# Designing a minibinder for methylated-DNA--[protein]-cysteine S-methyltransferase

The target is methylated-DNA--[protein]-cysteine S-methyltransferase from a Clostridia bacterium.

Target sequence: MYYSIWHTEFGWMGALGDEQGLAYIVLPKSAEAEVFEILKRHATTDRLEEKPSLFADLIREINCYFQGAAFDFTRFKLQWQLVTPYRQKVLRKAMEIPYGETRTYKWLAEAVGNPKGSRSVGQAMANNPWPIVVPCHRVIGTGGKLTGFGGGLALKERLLALEAGQSK

Starting binder sequence: QVSREYWYELFMEVMKELKQLIKKAKSKEKRRALNKIRRKFRDELNKYGKNLTEKQFKRFKKRLRRELRREIRRFRRSQ

A model of the two together, with the target as the first chain:
């Protein structure tokens, strides 16, 4: 299994994957070593080899995204088999939320045919293996409440501000 | 369609130039005005700068750079 770690203006990020697609994305952290430890924990094999060339397009688009580029990221192949069929359904629906827009957990629960399942949808968002590429940060609580984000609420707020064109 | 590489290059050129001007700005008012310009060009690049032929992209790029220089000059004259 391959990985890359790169620096962004939001911090150190990492990606994990192979020829079958992306297995995991690490949201920005303050230290490169922290990113590597997270990648190791999510590796599905004992062998982890650095291969930046495999992630070159992803790295470039994420760096542009942090500068305000509006990508849908649908070009990147994801290892969907790593999540349950229910979570696949929820995450695919979340990918339909346009850049600069948000939806509620209730909306997402209803959209996947589970109208009483806002908590289970929130768990799917919090455990999203591919943050940014699958835009879980665009799913918010009622009244604009920020919950259920694996990278912390401060980062979620920054990503939403970025997409709104606000300098924070 | 034009290569994504050319779009990335133009986008980063424009955003980085405006970011440097914002960083050097001495007042909150100046930073707000420059951020408004940055948002305008960000939105234009996101909306119109993709899915173009090579010929269309060259025209777009030339026009966008001219507009950027004009907006920066207008900002400087108003300060």
């Amino acid at each position: 299994m391959y990985y890359s770690i790169w620096h962004t203006e939001f911090g150190w990020m990492g990606a994990l994957g192979d020829e079958q697609g992306l297995a995991y994305i690490v949201l920005p952290k303050s230290a490169e070593a922290e990113v590597f430890e997270i990648l190791k924990r999510h590796a599905t094999t004992d062998r982890l080899e650095e291969k930046p060339s495999l992630f070159a397009d992803l790295i470039r688009e994420i760096n542009c995204y942090f500068q305000g580029a509006a990508f849908d990221f649908t070009r990147f192949k994801l290892q969907w088999q790593l999540v349950t069929p229910y979570r696949q359904k929820v995450l695919r629906k979340a990918m339909e939320i346009p850049y600069g827009e948000t939806r509620t957990y209730k909306w997402l629960a209803e959209a996947v045919g589970n109208p009483k399942g806002s908590r289970s949808v929130g768990q799917a968002m919090a455990n999203n293996p591919w943050p940014i590429v699958v835009p879980c940060h665009r799913v918010i609580g009622t009244g604009g409440k920020l919950t259920g984000f694996g990278g912390g609420l401060a980062l979620k707020e920054r990503l939403l501000a970025l997409e709104a064109g606000q300098s924070k | 369609q034009v290569s994504r590489e050319y779009w990335y290059e133009l986008f980063m050129e424009v955003m980085k130039e405006l970011k440097q001007l914002i960083k050097k700005a001495k007042s909150k008012e100046k930073r707000r005005a420059l951020n408004k310009i940055r948002r305008k060009f960000r939105d234009e690049l996101n909306k119109y700068g993709k899915n173009l032929t090579e010929k269309q992209f060259k025209r777009f790029k030339k026009r966008l750079r001219r507009e950027l220089r004009r907006e920066i000059r207008r900002f400087r004259r108003s300060q």

All structures and binding effects described here come from computation rather than measurement.

## 1. What does S78A do to the starting design?

Prediction: Binding is essentially unchanged by S78A. Position 78 lies in the binder's third helix, and neither serine nor alanine makes a lasting contact with the target, which probably explains why the hydroxyl is dispensable. The starting design stays.

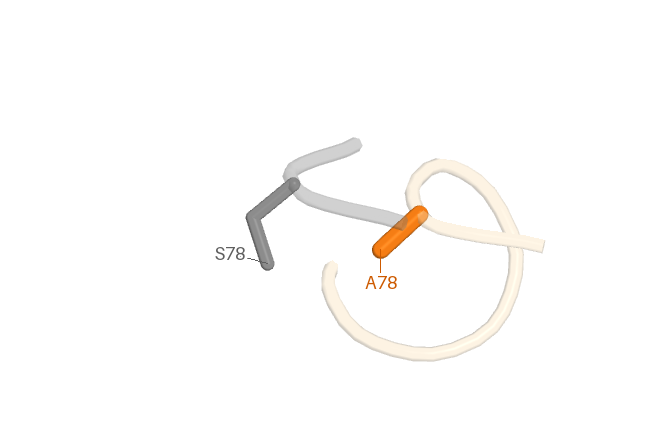
S78A, with no target residue near enough to draw; close-ups show the old side chain in gray, the new one in orange and target residues in blue. Each close-up shows one of several predicted models, with close polar atoms joined by dashes; only those that persist from model to model count as bonds in the text.

## 2. How do F11L and R42D fare together?

Prediction: This variant is expected to be a much weaker binder and is dropped. In the starting design, F11 in helix 1 rests against target Q67, G68 and A69. R42 in helix 2 touches target G68 and hydrogen-bonds to the backbone of target L162.

The variant cannot be placed reliably on the target, so its contacts are unknown. Losing the aromatic ring, replacing a long positive donor with a short acid, or both could be responsible.

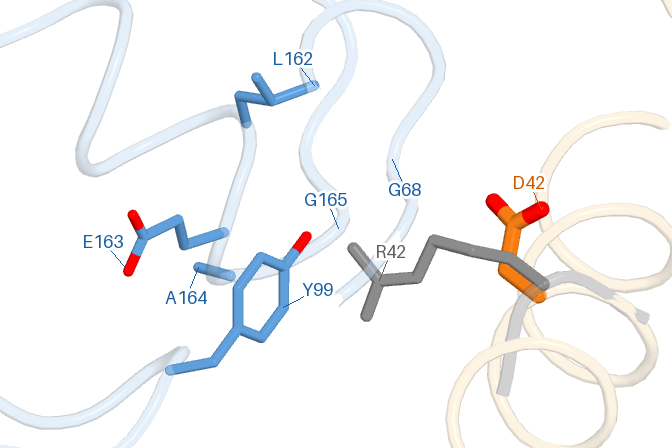
R42D, with the variant overlaid on the earlier design's pose, near target G68, Y99 and L162 to G165.

## 3. What happens with K19Y and K50M?

Prediction: Binding is reduced, so the pair is left out. K19 in the binder's first helix forms a salt bridge with target E9, whereas tyrosine lies against target Q67 and K168. Binder loop residue K50 hydrogen-bonds to the backbone of target A70, whereas methionine touches target F71.

Binder E5, R38 and R39 also lose contacts. The new packing apparently fails to replace the polar interactions, though neither mutation can be singled out.

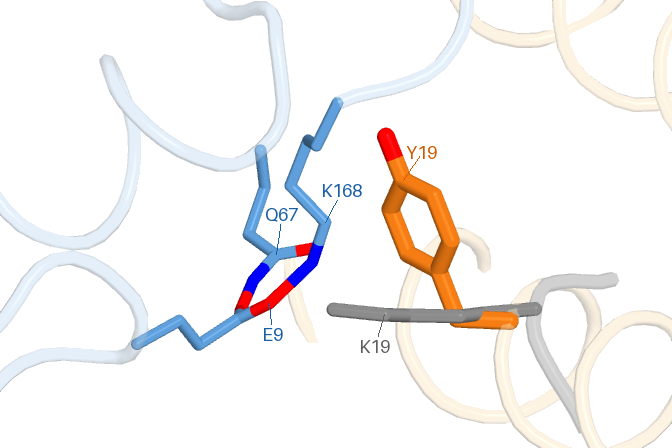
K19Y beside target E9, Q67 and K168.

## 4. What is the effect of R39Y?

Prediction: R39Y is expected to give a weaker binder and is not kept. In helix 2, arginine hydrogen-bonds to the backbone of target G165, while tyrosine bonds to that of S167. Target Q67 also switches its hydrogen bond from binder R38 to binder K19. A flexible, positive side chain may suit this target loop better than a rigid ring.

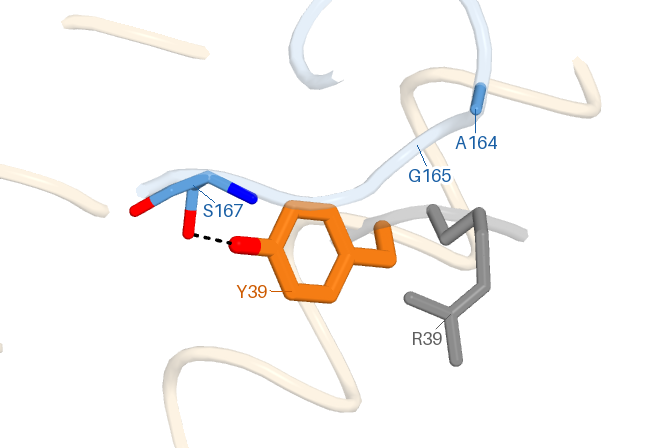
R39Y with target A164, G165 and S167.

## 5. How does the design respond to R4W?

Prediction: Binding is reduced with R4W, and the starting design remains the best so far. R4 in helix 1 forms a salt bridge with target E61 and lies against target R75, despite their like charges. Tryptophan instead rests on target D57, R60 and E61.

Binder Y8 loses its hydrogen bond and packing with target E61, and binder E5 its packing with target R60. The bulky, neutral ring seems to disturb this charged patch.

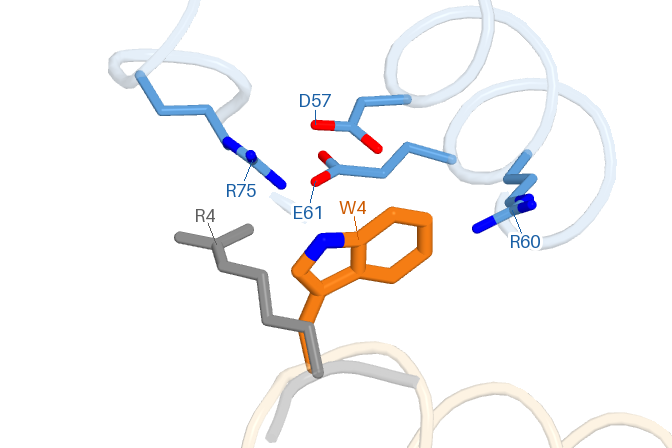
R4W among target D57, R60, E61 and R75.

## 6. What follows from W7F?

Prediction: Binding is about the same, and W7F is not adopted. Tryptophan in helix 1 covers target A69 and F71, while the smaller phenylalanine reaches only F71.

Binder R4 trades packing against target R75 for contacts with target F71 and D72, including a salt bridge to the latter. Binder E5 and Y8 lose contacts with target R60 and R75, respectively. These gains and losses may roughly cancel.

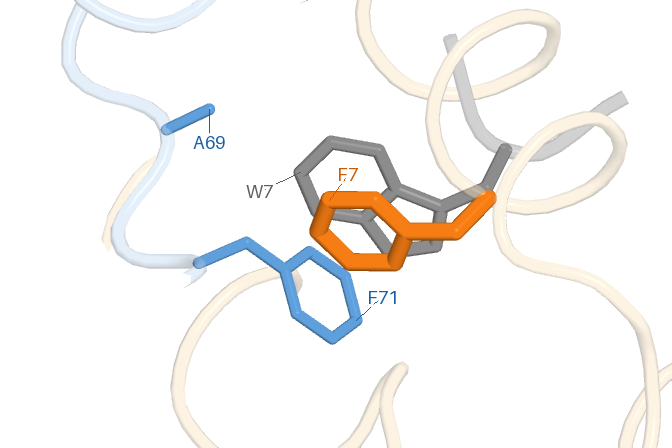
W7F next to target A69 and F71.

## 7. What do E9D and S78A do in combination?

Prediction: The variant is expected to be a stronger binder, and both mutations are carried forward. The binder's E9, in helix 1, has no stable partner on the target, but the shorter aspartate forms a salt bridge with target R60. Position 78 still makes no lasting contact.

Since S78A alone made little difference, E9D is the likely cause, perhaps because it positions the negative charge better. The gain comes even though binder R39 and R42 lose their hydrogen bonds to the target backbone.

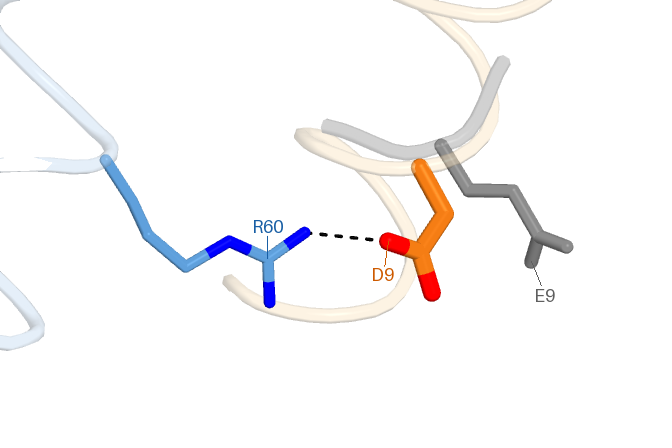
E9D on the binder, with target R60.

## 8. How does N46V compare with the best design so far?

Prediction: Binding is greatly reduced, so N46V is discarded. N46 in helix 2 hydrogen-bonds to the backbone of target G68 and A70 and fits against A69 and A70. Valine retains only the contact with A69.

Binder F11 also loses target G68 and binder R38 its bond to target Q67, although binder W7 gains target C64. The exposed backbone of this loop probably needs a polar partner, which valine cannot supply.

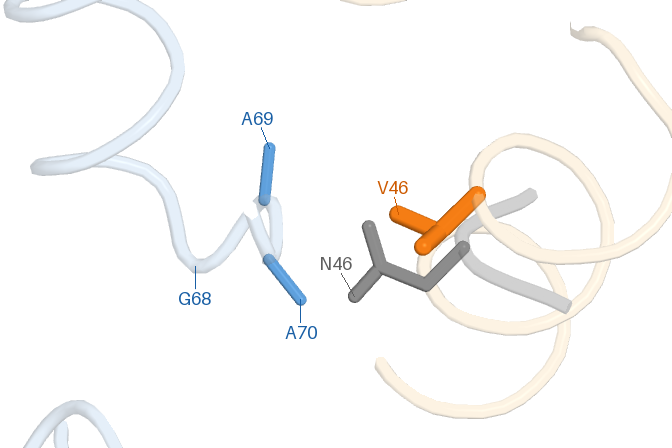
N46V alongside target G68, A69 and A70.

## 9. What does F11W change?

Prediction: A much weaker binder is expected from F11W, and phenylalanine stays. Both rings sit against target C64, Q67, G68 and A69, and tryptophan even adds a hydrogen bond to Q67.

Its neighbors lose out, however. Binder Y8 gives up packing with target C64 and its bond to target R75, and binder M12 parts from target Q67. The larger ring may keep helix 1 from seating closely.

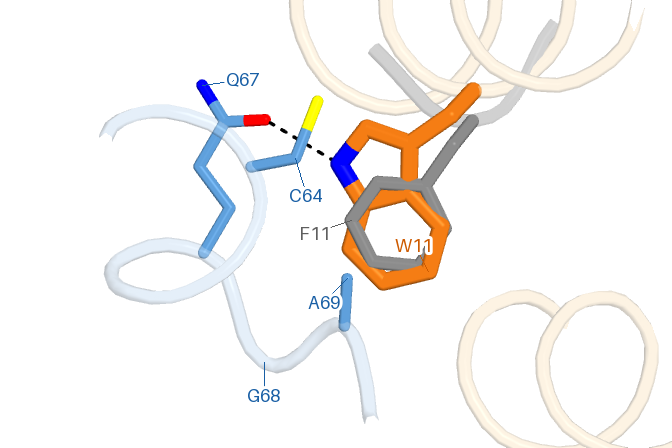
F11W with target C64, Q67, G68 and A69.

## 10. What comes of pairing R39K with R42Y?

Prediction: Binding is sharply reduced, and neither mutation is retained. In the best design so far, binder R39 only grazes target G165, while binder R42 lies against target G68.

No dependable bound arrangement emerges for the variant, so new contacts cannot explain the result. Arginine's reach and hydrogen-bonding head may matter at either helix 2 position.

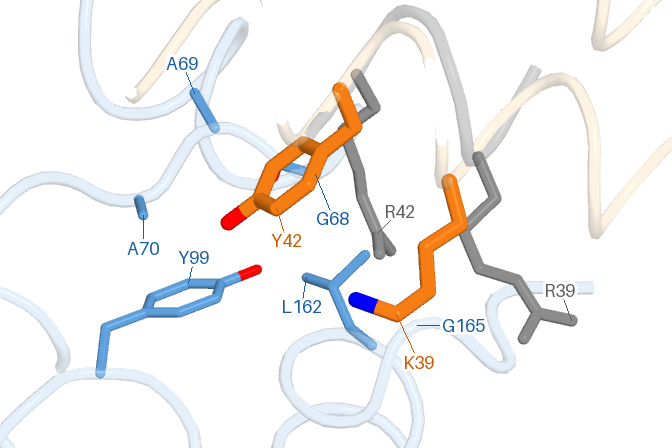
R42Y and R39K with target G68, A69, A70, Y99, L162 and G165.

## 11. How does N35R fare?

Prediction: Binding is improved, and N35R joins E9D and S78A in the best design so far. The helix 2 residue itself makes little contact: asparagine brushes target S167, and arginine brushes S167 and K168.

The benefit appears indirect. Binder R38 exchanges its hydrogen bond with target Q67 for one to the backbone of S167, while binder R42 gains bonds to target Y99 and the backbone of L162.

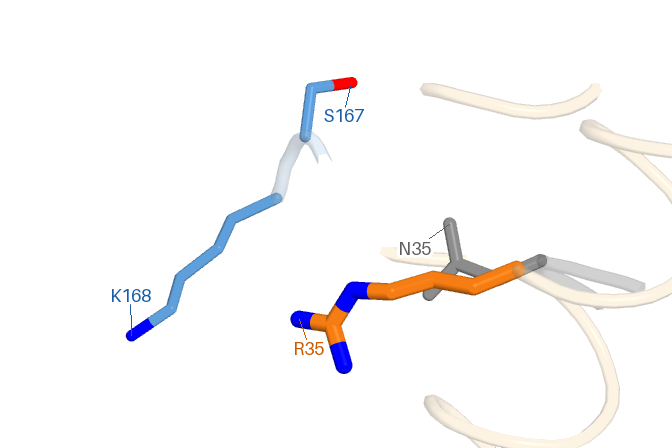
N35R near target S167 and K168.

## 12. What is the outcome of K50Q with L64I?

Prediction: This pair is expected to make a weaker binder and is set aside. Binder K50 hydrogen-bonds to the backbone of target A70, but the shorter, neutral glutamine finds no lasting partner. Position 64 in helix 3 has no stable target contact with either side chain.

The lost bond is a plausible cause, although L64I could also affect the binder's own fold.

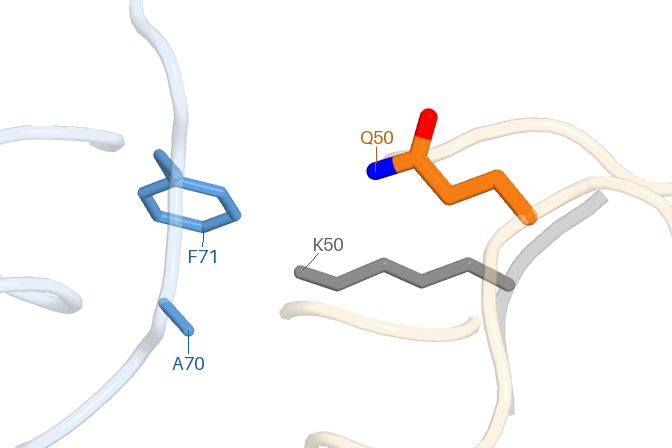
K50Q beside target A70 and F71.

## 13. How do M15G and R39L affect the design?

Prediction: Binding is greatly reduced, so both mutations are dropped. M15 in helix 1 leans on target Q67, a contact glycine cannot keep. Binder R39, which in the best design so far again hydrogen-bonds to the backbone of target G165, becomes a leucine that merely rests there.

Binder Y8 and R38 also lose bonds to target R75 and S167, respectively. Glycine may loosen the helix too, but the two mutations' effects cannot be separated.

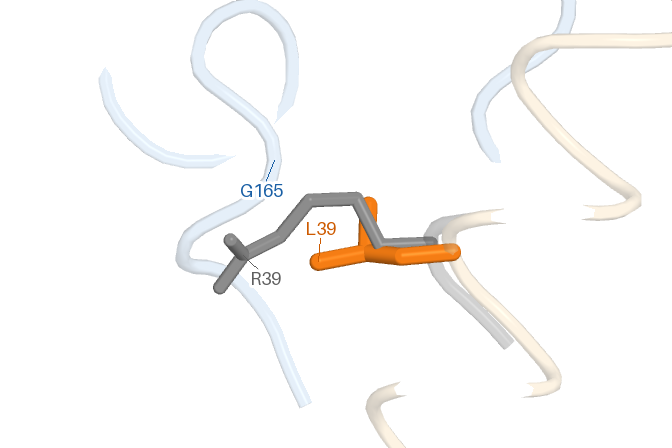
R39L next to target G165.

## 14. What happens when D9K and E29K are combined?

Prediction: A weaker binder is expected, and the variant is passed over. Binder D9 pairs with target R60, whereas lysine carries the same charge as that arginine and makes no stable contact. Position 29 in helix 2 has no regular target partner before or after.

Losing the salt bridge is the likeliest explanation and agrees with variant 7, though E29K may contribute.

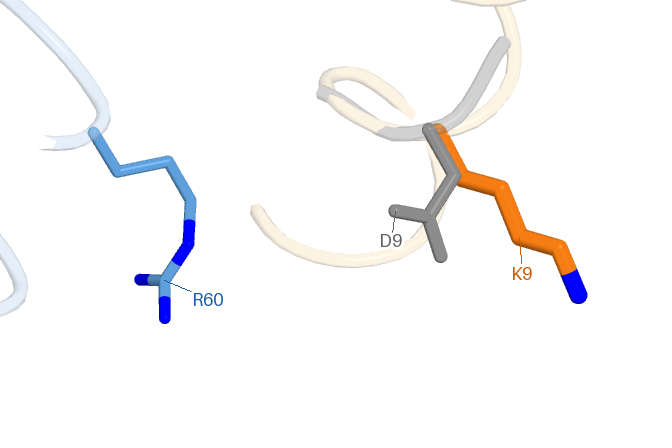
D9K with target R60.

## 15. What do S3A and K28E do?

Prediction: Binding is effectively unchanged, and the best design so far stands. Neither binder position 3, in a loop, nor position 28, in helix 2, engages the target consistently in either design. That is probably why even a charge reversal is tolerated.

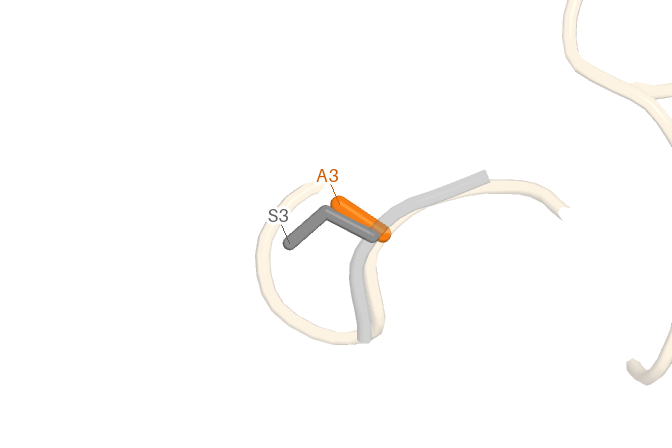
S3A, with no target residue close enough to show.

## 16. What is the result of R38A?

Prediction: With R38A, the design is expected to be a far weaker binder, so arginine stays. R38 in helix 2 hydrogen-bonds to the backbone of target S167 and K168, while alanine makes no lasting contact.

The binder also loses the D9 salt bridge to target R60, the M15 contact with target Q67 and the R42 bond to target Y99. Such scattered losses suggest that R38 helps position both helices.

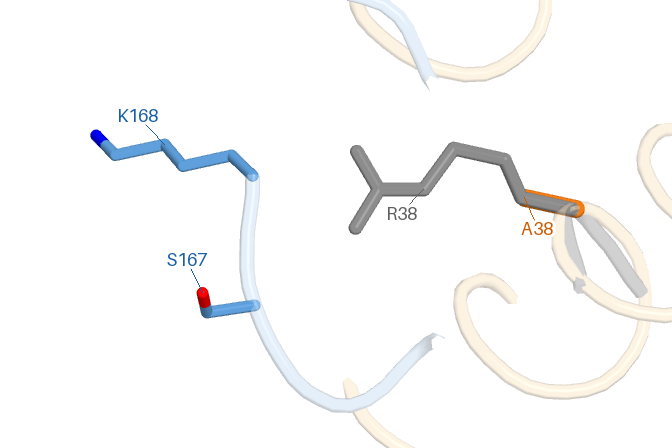
R38A near target S167 and K168.

## Which design comes out best?

Variant 11, carrying E9D, N35R and S78A, is the best overall. It is expected to be a much stronger binder than the starting design, and its interface is predicted with confidence.

Final binder sequence: QVSREYWYDLFMEVMKELKQLIKKAKSKEKRRALRKIRRKFRDELNKYGKNLTEKQFKRFKKRLRRELRREIRRFRRAQ

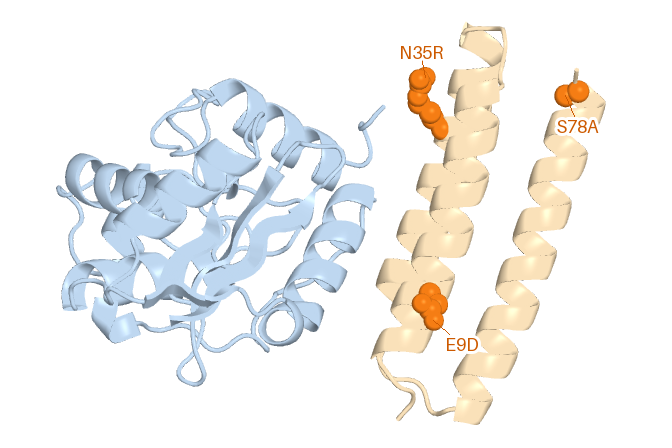
The whole final complex, with the target in pale blue, the binder in pale orange and the side chains that differ from the start as orange spheres.

## What does this target want from a binder?

On helix 1, the predictions favor closely fitted aromatic and nonpolar side chains. Binder W7, Y8, F11, M12 and M15 cover the target around C64, Q67 to A69 and F71. Position 7 accepts either tryptophan or phenylalanine, while position 11 prefers phenylalanine. Complementary charges flank this patch, with binder E5 and D9 meeting target R60 and binder K19 meeting target E9.

On helix 2 and the following loop, they favor hydrogen-bond donors for the target's exposed backbone. Binder N46 and K50 serve the target's G68 to A70 stretch, and binder R38, R39 and R42 serve its L162 to K168 stretch, apparently helped by binder R35.

The predictions argue against tryptophan at binder positions 4 and 11, tyrosine at 39, and removing the polar groups at 38 and 46. Paired mutations also suggest, less firmly, avoiding a positive charge at 9 and leaving M15, K19, R42 and K50 in place.